# Minibinder variants against a thioesterase domain-containing protein

The target is a thioesterase domain-containing protein: MEKILKFFENDRFADLSNIEVVSISPGKATTTMEVEEMHLNGVGTVHGGALFTLADFTFALAANSHGTVTVAINANISYFKAVSSGVLRAEARELSSGGRIASYTVDIYDEARDLVAVFQGMAYRKREKISDLMDVSD

The starting binder is: STPEERVREEQIIQRFGRDNAALAREYGFEREMAGEVVRHVSLFRYAIDQGLPESVEDAEEAAEELVAIFEMLLRAKKAAQ

Here is the predicted structure of the unmutated complex.
Amino acid sequence: MEKILKFFENDRFADLSNIEVVSISPGKATTTMEVEEMHLNGVGTVHGGALFTLADFTFALAANSHGTVTVAINANISYFKAVSSGVLRAEARELSSGGRIASYTVDIYDEARDLVAVFQGMAYRKREKISDLMDVSD
Amino acid sequence: STPEERVREEQIIQRFGRDNAALAREYGFEREMAGEVVRHVSLFRYAIDQGLPESVEDAEEAAEELVAIFEMLLRAKKAAQ
């Protein structure tokens, strides 16, 4: 688990988006994003791209939580509520998992626990371990 | 891939296409889903051509799992009628 978190610390796009990891466990991950001006579109609501980034990062944490390099092959998002402020919470969970293909959902909630967006992703499990990638020093 | 591996890969891709088409027909969505089945096969072929599965055995396993997921989606679609 520590190596997985360290591996994802190098996600510069997630860092720029101010996404924070709350927890990660086998097949699950939870993150937050405090809404700031940089996240807002021209009419003052959170940009759909920012919501996608939050969901996609959380999906990647859950998908790689088993320690095997796991890459996205499909993703989609549906948006249900406009948000302009506060803390967004993304909760990823594994829906199905085989030896090679795994599927995930990420639910994004606002502070009122209203559903803001739902993300669904499919990932392919490679044979390579994340620990093997971490053996290559910067 | 070796020539032998390419033959096996083609067999896996053709079976994948047949399995997806047969499921769409079984659930009553053959005409509606015909384009999607073609797209699924094309994307799977591309993934194999790019070497995403690390072996022929991995490609076969992935195909079987993708077929199972497609059936889950078809069942949900049927239930929503």
């Amino acid at each position: 688990m520590e190596k997985i978190l360290k591996f994802f610390e190098n996600d510069r796009f997630a860092d720029l988006s101010n996404i924070e990891v709350v927890s990660i466990s086998p097949g699950k991950a939870t993150t937050t994003m405090e809404v700031e001006e940089m996240h807002l579109n021209g009419v003052g609501t959170v940009h759909g791209g920012a919501l996608f980034t939050l969901a996609d990062f959380t999906f990647a944490l859950a998908a790689n939580s088993h320690g095997t390099v796991t890459v996205a092959i499909n993703a989609n998002i549906s948006y249900f509520k406009a948000v302009s402020s506060g803390v967004l919470r993304a909760e990823a969970r594994e829906l199905s998992s085989g030896g090679r293909i795994a599927s995930y959902t990420v639910d994004i909630y606002d502070e009122a626990r209203d559903l803001v967006a739902v993300f669904q992703g499919m990932a392919y499990r490679k044979r390579e371990k994340i620990s093997d990638l971490m053996d290559v020093s910067d | 891939s070796t020539p032998e591996e390419r033959v096996r890969e083609e067999q896996i891709i053709q079976r994948f296409g047949r399995d997806n088409a047969a499921l769409a027909r079984e659930y009553g969505f053959e005409r509606e889903m015909a384009g999607e089945v073609v797209r699924h096969v094309s994307l799977f072929r591309y993934a194999i051509d790019q070497g995403l599965p690390e072996s022929v055995e991995d490609a076969e396993e992935a195909a079987e799992e993708l077929v199972a997921i497609f059936e889950m989606l078809l069942r949900a679609k049927k239930a929503a009628q």

All structures and binding changes here are computed predictions, not measurements.

## 1. F44L and E61Q

Does the F44L/E61Q variant hold the target as well as the starting binder? Yes, and far better, by prediction.

Binder position 44, in helix 2, makes no steady target contact before or after. In helix 3, the now neutral residue 61 stays against target Arg100 but leaves Gly99. Binder Leu43 and Tyr46 newly meet target Asn74 and Ile73, while some contacts with target Arg100 and Arg127 disappear. Helix 2 may sit better, though neither replacement can be credited alone. This variant becomes the parent, the design edited until another surpasses it.

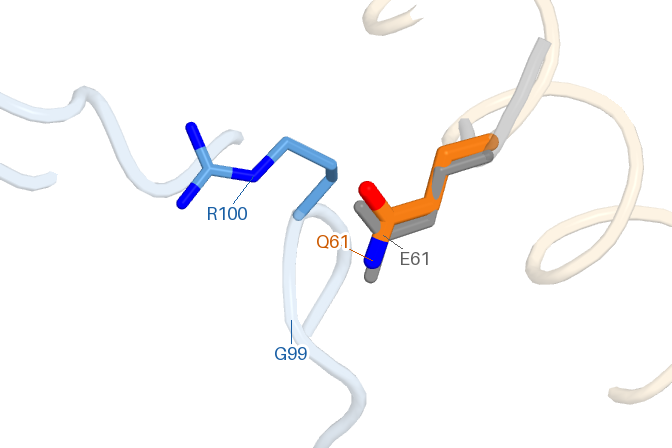
E61Q beside target Gly99 and Arg100, with the old side chain gray, the new one orange and target residues blue. The close-ups each come from a single predicted structure, whose polar contacts are dashed; some don't hold up in repeat predictions, and the text doesn't count them.

## 2. Y46W and A62Y

Say we put Y46W and A62Y into the parent: gain, loss or no real change? A large predicted loss.

Binder Tyr46 rests on target Ile73, and Ala62, in helix 3, on target Ile101 and Tyr124. The variant cannot be placed reliably, perhaps because the added bulk crowds these spots.

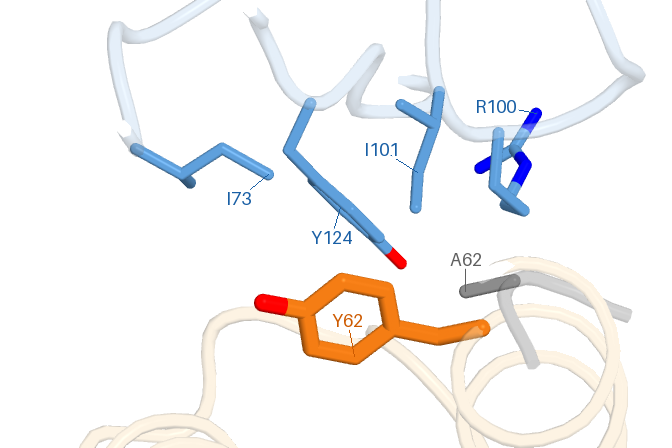
A62Y with target Ile73, Arg100, Ile101 and Tyr124.

## 3. L52D and Q61Y

Do L52D and Q61Y strengthen, weaken or preserve binding? They weaken it greatly, by prediction.

In the binder's loop, Leu52 lies against target Val71 and Tyr124; Gln61 touches target Arg100. No dependable complex emerges. Burying a charge on that hydrophobic patch is probably costly, though the new tyrosine may contribute.

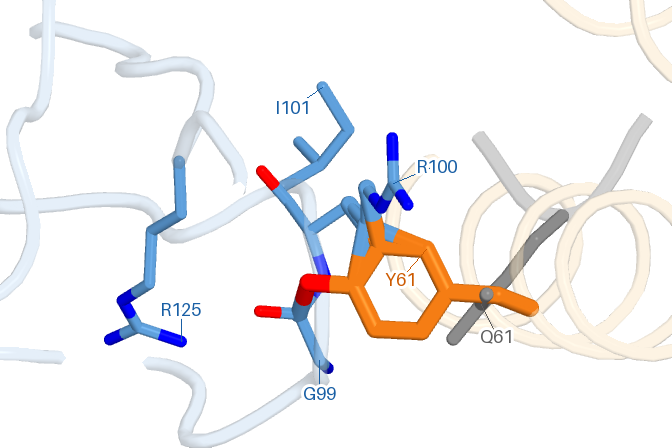
Q61Y with target Gly99, Arg100, Ile101 and Arg125.

## 4. E54S and Q61N

What is the verdict on E54S with Q61N? Unfavourable; predicted binding falls sharply.

Binder loop residue Glu54 leans on target Arg127, and Gln61 on target Arg100. Both replacements shorten the side chain, and the binder's placement becomes uncertain. Lost reach, or lost negative charge, could be responsible.

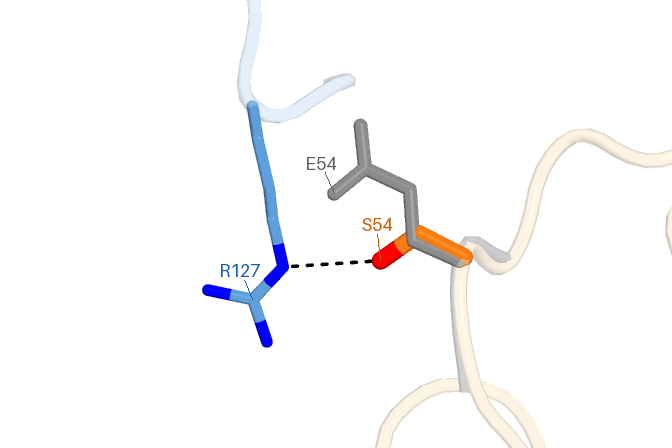
E54S beside target Arg127.

## 5. P53A and D58E

Does the P53A/D58E variant hold on as well as the parent? No, it is predicted to hold less well.

Binder loop position 53 still touches target Tyr124. In helix 3, Glu58 keeps the salt bridge to target Arg127, adds one to Arg100 and hydrogen-bonds to Tyr124. Binder Ala47 reaches that tyrosine as Ala62 leaves it. The extra bonds do not explain the decline; losing proline's rigidity might.

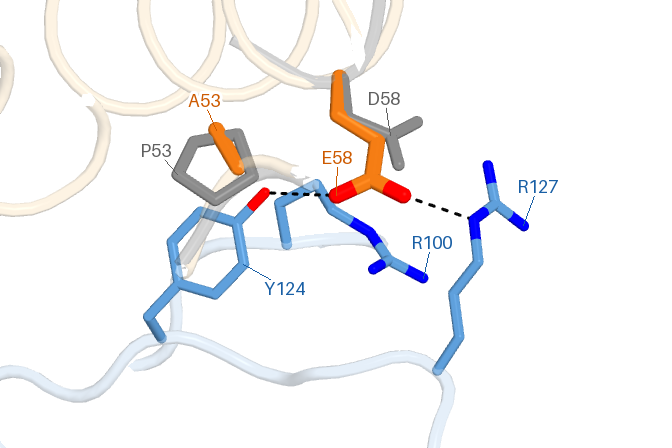
D58E and P53A with target Arg100, Tyr124 and Arg127.

## 6. H40F and A62G

Suppose we introduce H40F and A62G: gain, loss or neither? A predicted loss.

Binder His40, in helix 2, grazes target Met122, whereas Phe40 finds no steady partner. Gly62 trades alanine's packing against target Ile101 and Tyr124 for faint contact with Arg100 and Ile101. Although binder Asp58 gains a salt bridge to target Arg100, glycine may leave a gap or loosen the helix.

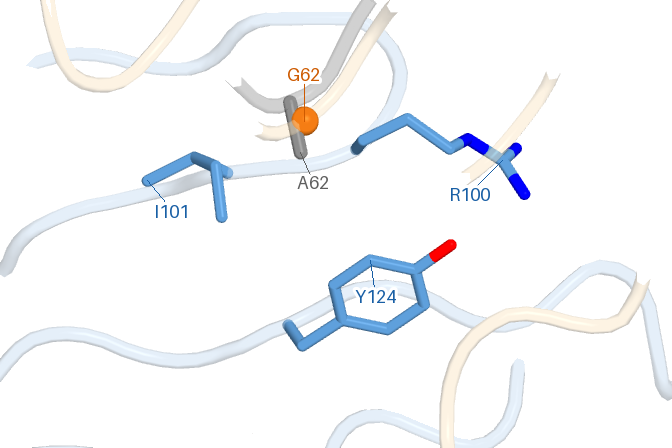
A62G with target Arg100, Ile101 and Tyr124.

## 7. P53W

What is the best estimate for P53W: stronger, weaker or unchanged binding? Much weaker, as modelled.

Binder Pro53 sits against target Tyr124, and tryptophan alone is enough to leave the complex without a convincing arrangement. The large ring may not fit, or the loop may need proline's constraint, which would also suit the P53A result.

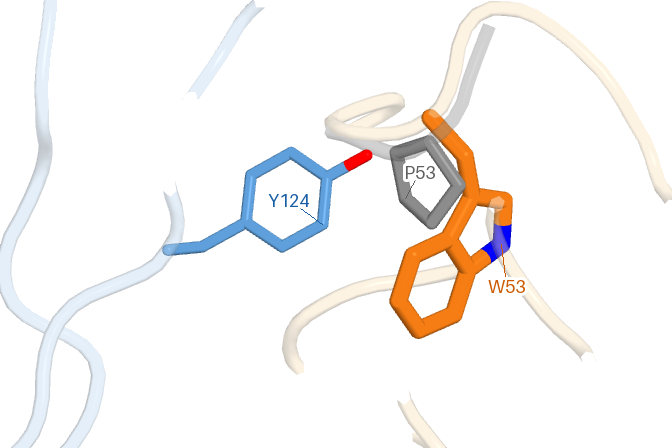
P53W beside target Tyr124.

## 8. P53W and M72T

How should P53W with M72T be judged? Unfavourably; expected binding drops steeply.

Binder Met72, in helix 3, only brushes target Ser96. Again no reliable placement appears. Since P53W does this alone, threonine's effect cannot be read.

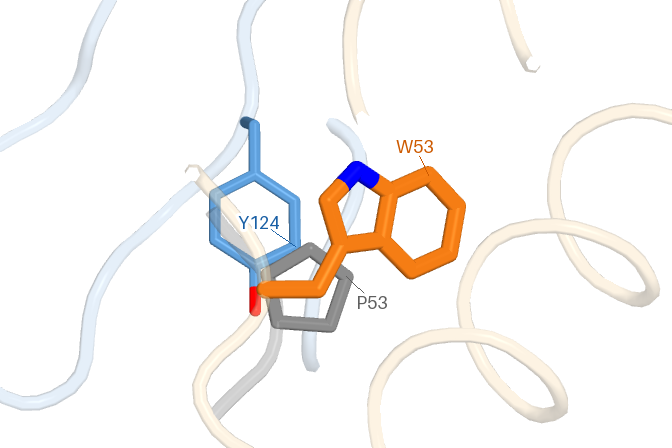
P53W in the paired variant, beside target Tyr124.

## 9. L43K and D58Y

Does the binder keep its grip with L43K and D58Y? No, its predicted grip is far weaker.

Binder Leu43, in helix 2, touches target Asn74, while Asp58 meets target Arg100 and forms a salt bridge with Arg127. The variant has no trustworthy docked position. Removing an acid and adding a base plausibly suits this arginine-bearing surface poorly.

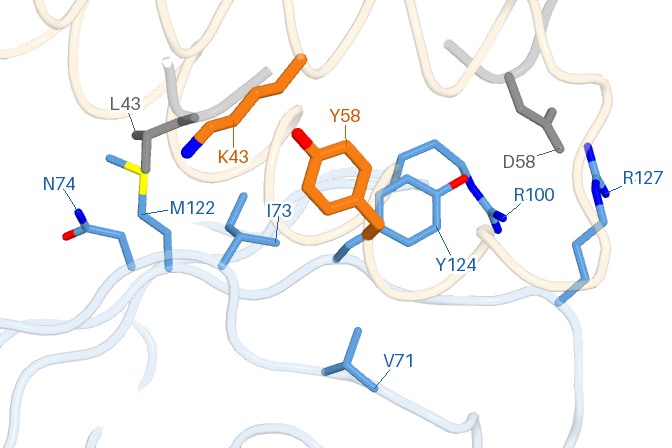
L43K and D58Y laid onto the parent's pose, with target Ile73, Asn74, Arg100 and Arg127.

## 10. E65A and M72Q

Say we make E65A and M72Q: does binding rise, fall or stay level? It is predicted to fall heavily.

Binder Glu65, in helix 3, nestles against the target's Gly98 to Ile101 stretch, hydrogen-bonding to the backbone of Gly99, Arg100 and Ile101. Alanine's side chain cannot do this, and no clear binding mode remains. That probably matters more than Met72's light touch on target Ser96, though the two are not separated.

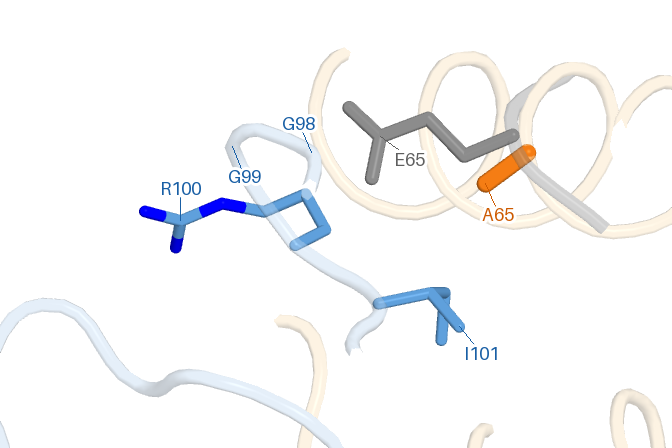
E65A laid onto the parent's pose, with target Gly98, Gly99, Arg100 and Ile101.

## 11. L43A

Would L43A strengthen, weaken or preserve binding? It strengthens it, by prediction.

Binder Ala43 keeps leucine's contact with target Asn74 and adds Ile73. Binder His40 now settles on target Met122, and Glu54 forms a salt bridge with target Arg127. The smaller side chain seems to let helix 2 approach more closely. This variant becomes the parent.

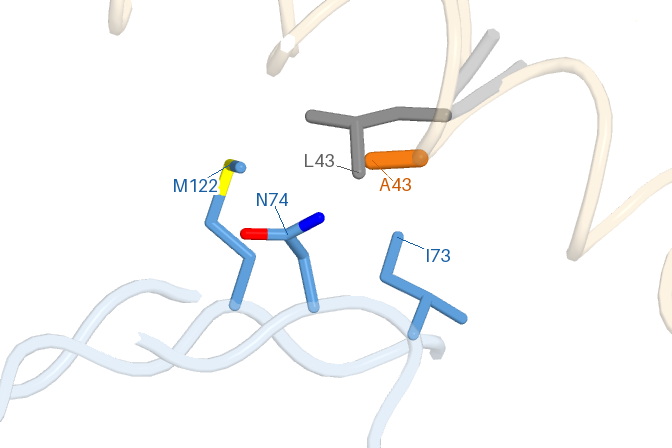
L43A with target Ile73, Asn74 and Met122.

## 12. E65S and I69L

What verdict do E65S and I69L earn? Unfavourable; computed binding is far lower.

Binder Ser65 bonds to the backbone of target Gly98 and Arg100, but loses glutamate's bonds to Gly99 and Ile101. Further along helix 3, residue 69 keeps target Ser103 and swaps Ile101 for Met122. Contacts with target Asn74, Arg100 and Arg127 also lapse elsewhere. Serine is probably too short to anchor the helix as glutamate does.

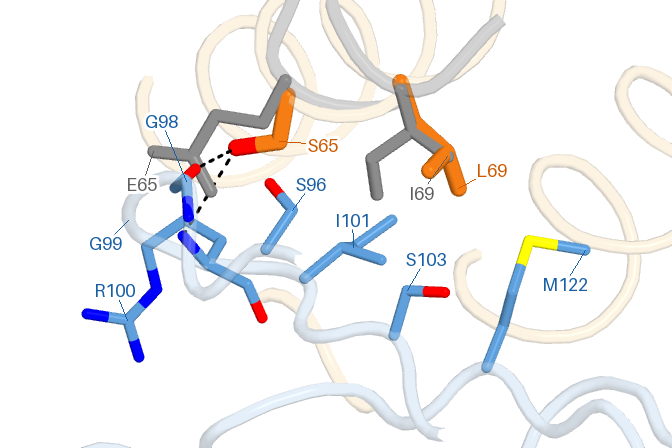
E65S and I69L with target Gly98 to Ile101, Ser103 and Met122.

## 13. Q61D and A62I

Does the Q61D/A62I variant hold on as firmly as the parent? No, far less firmly, as modelled.

Binder Asp61 loses glutamine's contact with target Arg100, while Ile62 reaches target Tyr124 as well as Ile101. Binder Arg39 and Leu52 gain contacts, but Pro53 and Asp58 stop packing against target Tyr124 and Arg100. Bulk at 62 may displace its neighbours.

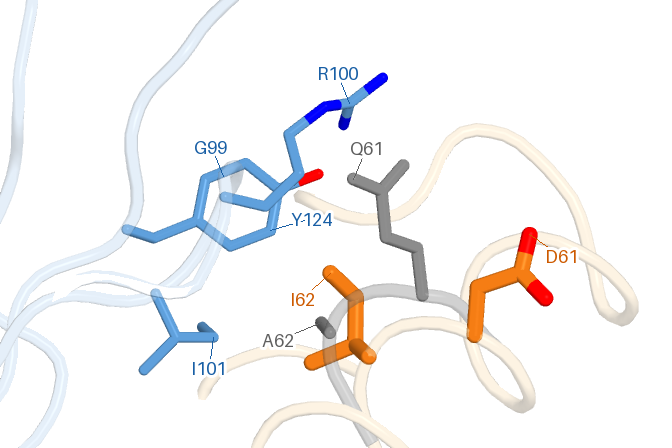
A62I and Q61D with target Gly99, Arg100, Ile101 and Tyr124.

## 14. L52Q

Suppose the binder carries L52Q: gain, loss or no real change? A large predicted loss.

Gln52 touches target Val71 and Tyr124 just as leucine does, so the contacts alone give no explanation. The likely cost is a polar amide against a hydrophobic patch, consistent with the L52D variant.

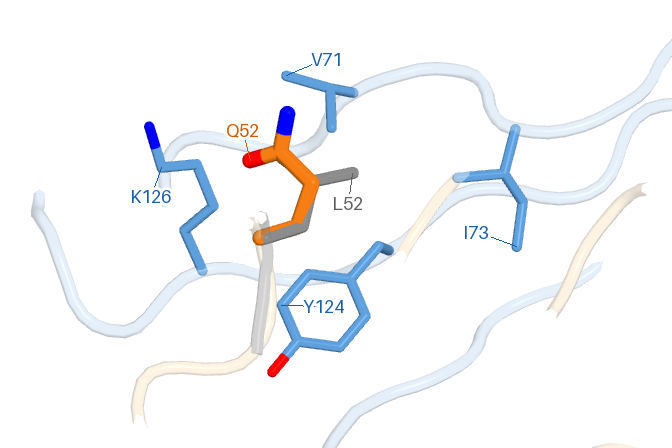
L52Q with target Val71, Ile73, Tyr124 and Lys126.

## 15. A62M and L66F

Are A62M and L66F expected to strengthen, weaken or preserve binding? They weaken it greatly, by this estimate.

Both helix 3 positions keep target Ile101; Met62 adds target Tyr124, and Phe66 adds target Ile73 and Met122. Despite new polar bonds elsewhere, binder Pro53 loses its packing against target Tyr124, as do Asp58 and Gln61 against target Arg100. The larger side chains may prop the interface apart.

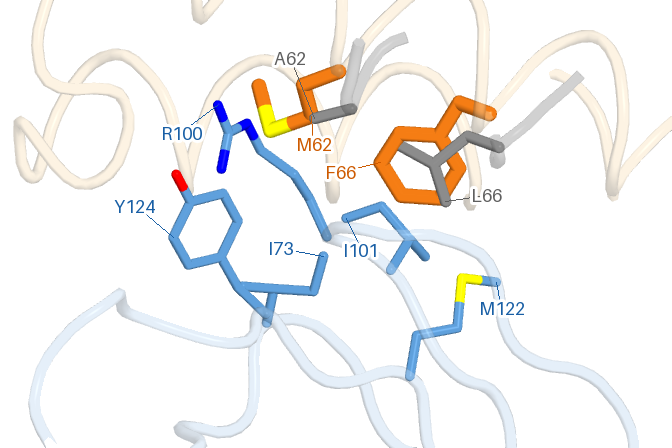
L66F and A62M with target Ile73, Arg100, Ile101, Met122 and Tyr124.

## 16. F16L and L73K

What is the verdict on F16L with L73K? Favourable; predicted binding goes up.

Binder position 16, in helix 1, has no steady target contact either way. Nor does Leu73 in helix 3, and Lys73 only skims target Met122. Binder Leu52 gains target Lys126 and Leu66 gains target Met122, while Ala43 loses target Asn74. The benefit may be indirect and cannot be assigned to either replacement. Both are carried into the parent.

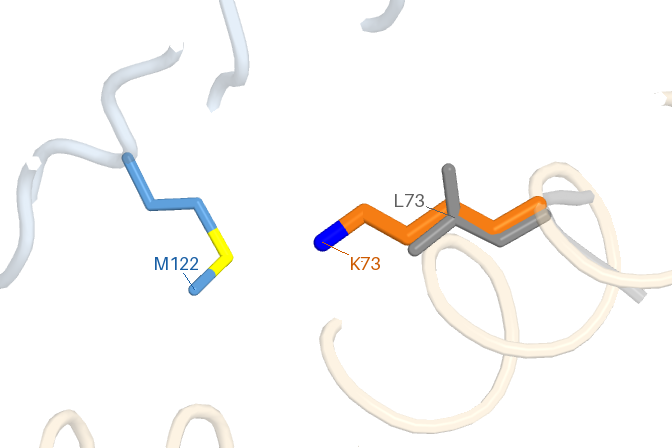
L73K beside target Met122.

## 17. L52V and I69M

With L52V and I69M, does the binder hold on as well as before? No, it is expected to hold less well.

Binder Val52 retains target Val71, Tyr124 and Lys126. Met69 keeps target Ile101 and Ser103 and adds Met122, which binder Leu66 loses; binder Arg39 reaches target Asn74. Valine may fill its patch less fully, or methionine may displace Leu66. The parent stays.

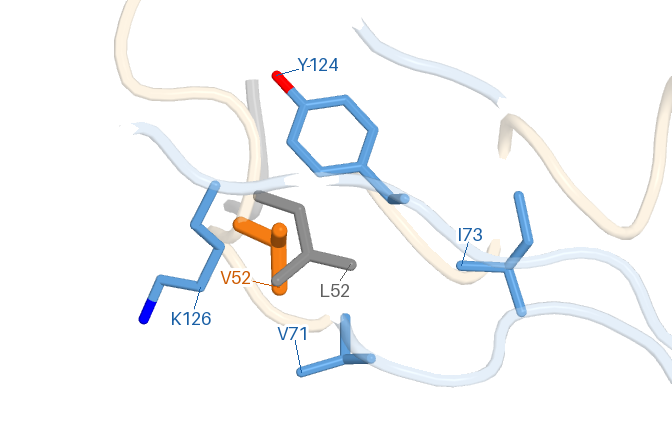
L52V with target Val71, Ile73, Tyr124 and Lys126.

## What does this target want from a binder?

Variant 16 is the best overall, predicted to bind far better than the start. It carries F16L, L43A, F44L, E61Q and L73K: STPEERVREEQIIQRLGRDNAALAREYGFEREMAGEVVRHVSALRYAIDQGLPESVEDAEQAAEELVAIFEMKLRAKKAAQ

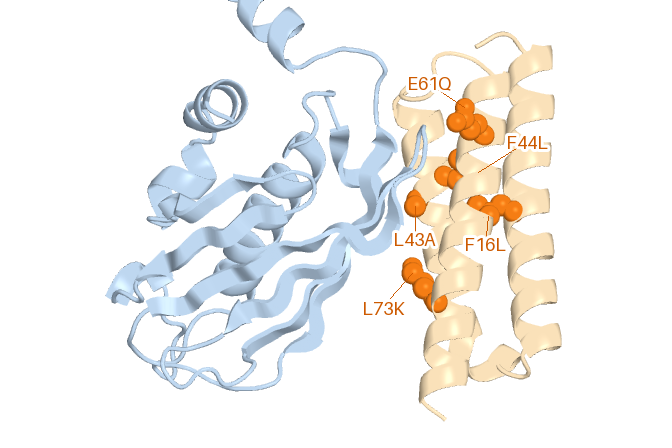
The final complex, with the target pale blue, the binder pale orange and side chains that differ from the start as orange spheres.

The predictions favour closely fitted, mostly hydrophobic side chains over the target's strands. Binder Leu52 covers target Val71 and Tyr124, with Pro53 alongside. Binder Ala43 and Tyr46 meet target Ile73, while binder Ala62, Leu66 and Ile69 surround target Ile101. Binder His40 adds contact with target Met122, and Met72 with target Leu95 and Ser96.

At the target's loops, they favour acidic and polar binder residues: Glu65 for the backbone of target Gly99 to Ile101, Glu54 and Asp58 for target Arg127, and Gln61 against target Arg100.

Single replacements give the clearest advice: alanine over leucine at binder position 43, leucine over glutamine at 52, and proline over tryptophan at 53. Paired replacements argue less directly against shortening Glu65 or making Ala62 either larger or smaller. Extra contacts alone are a poor guide, since several variants add them and still lose predicted binding.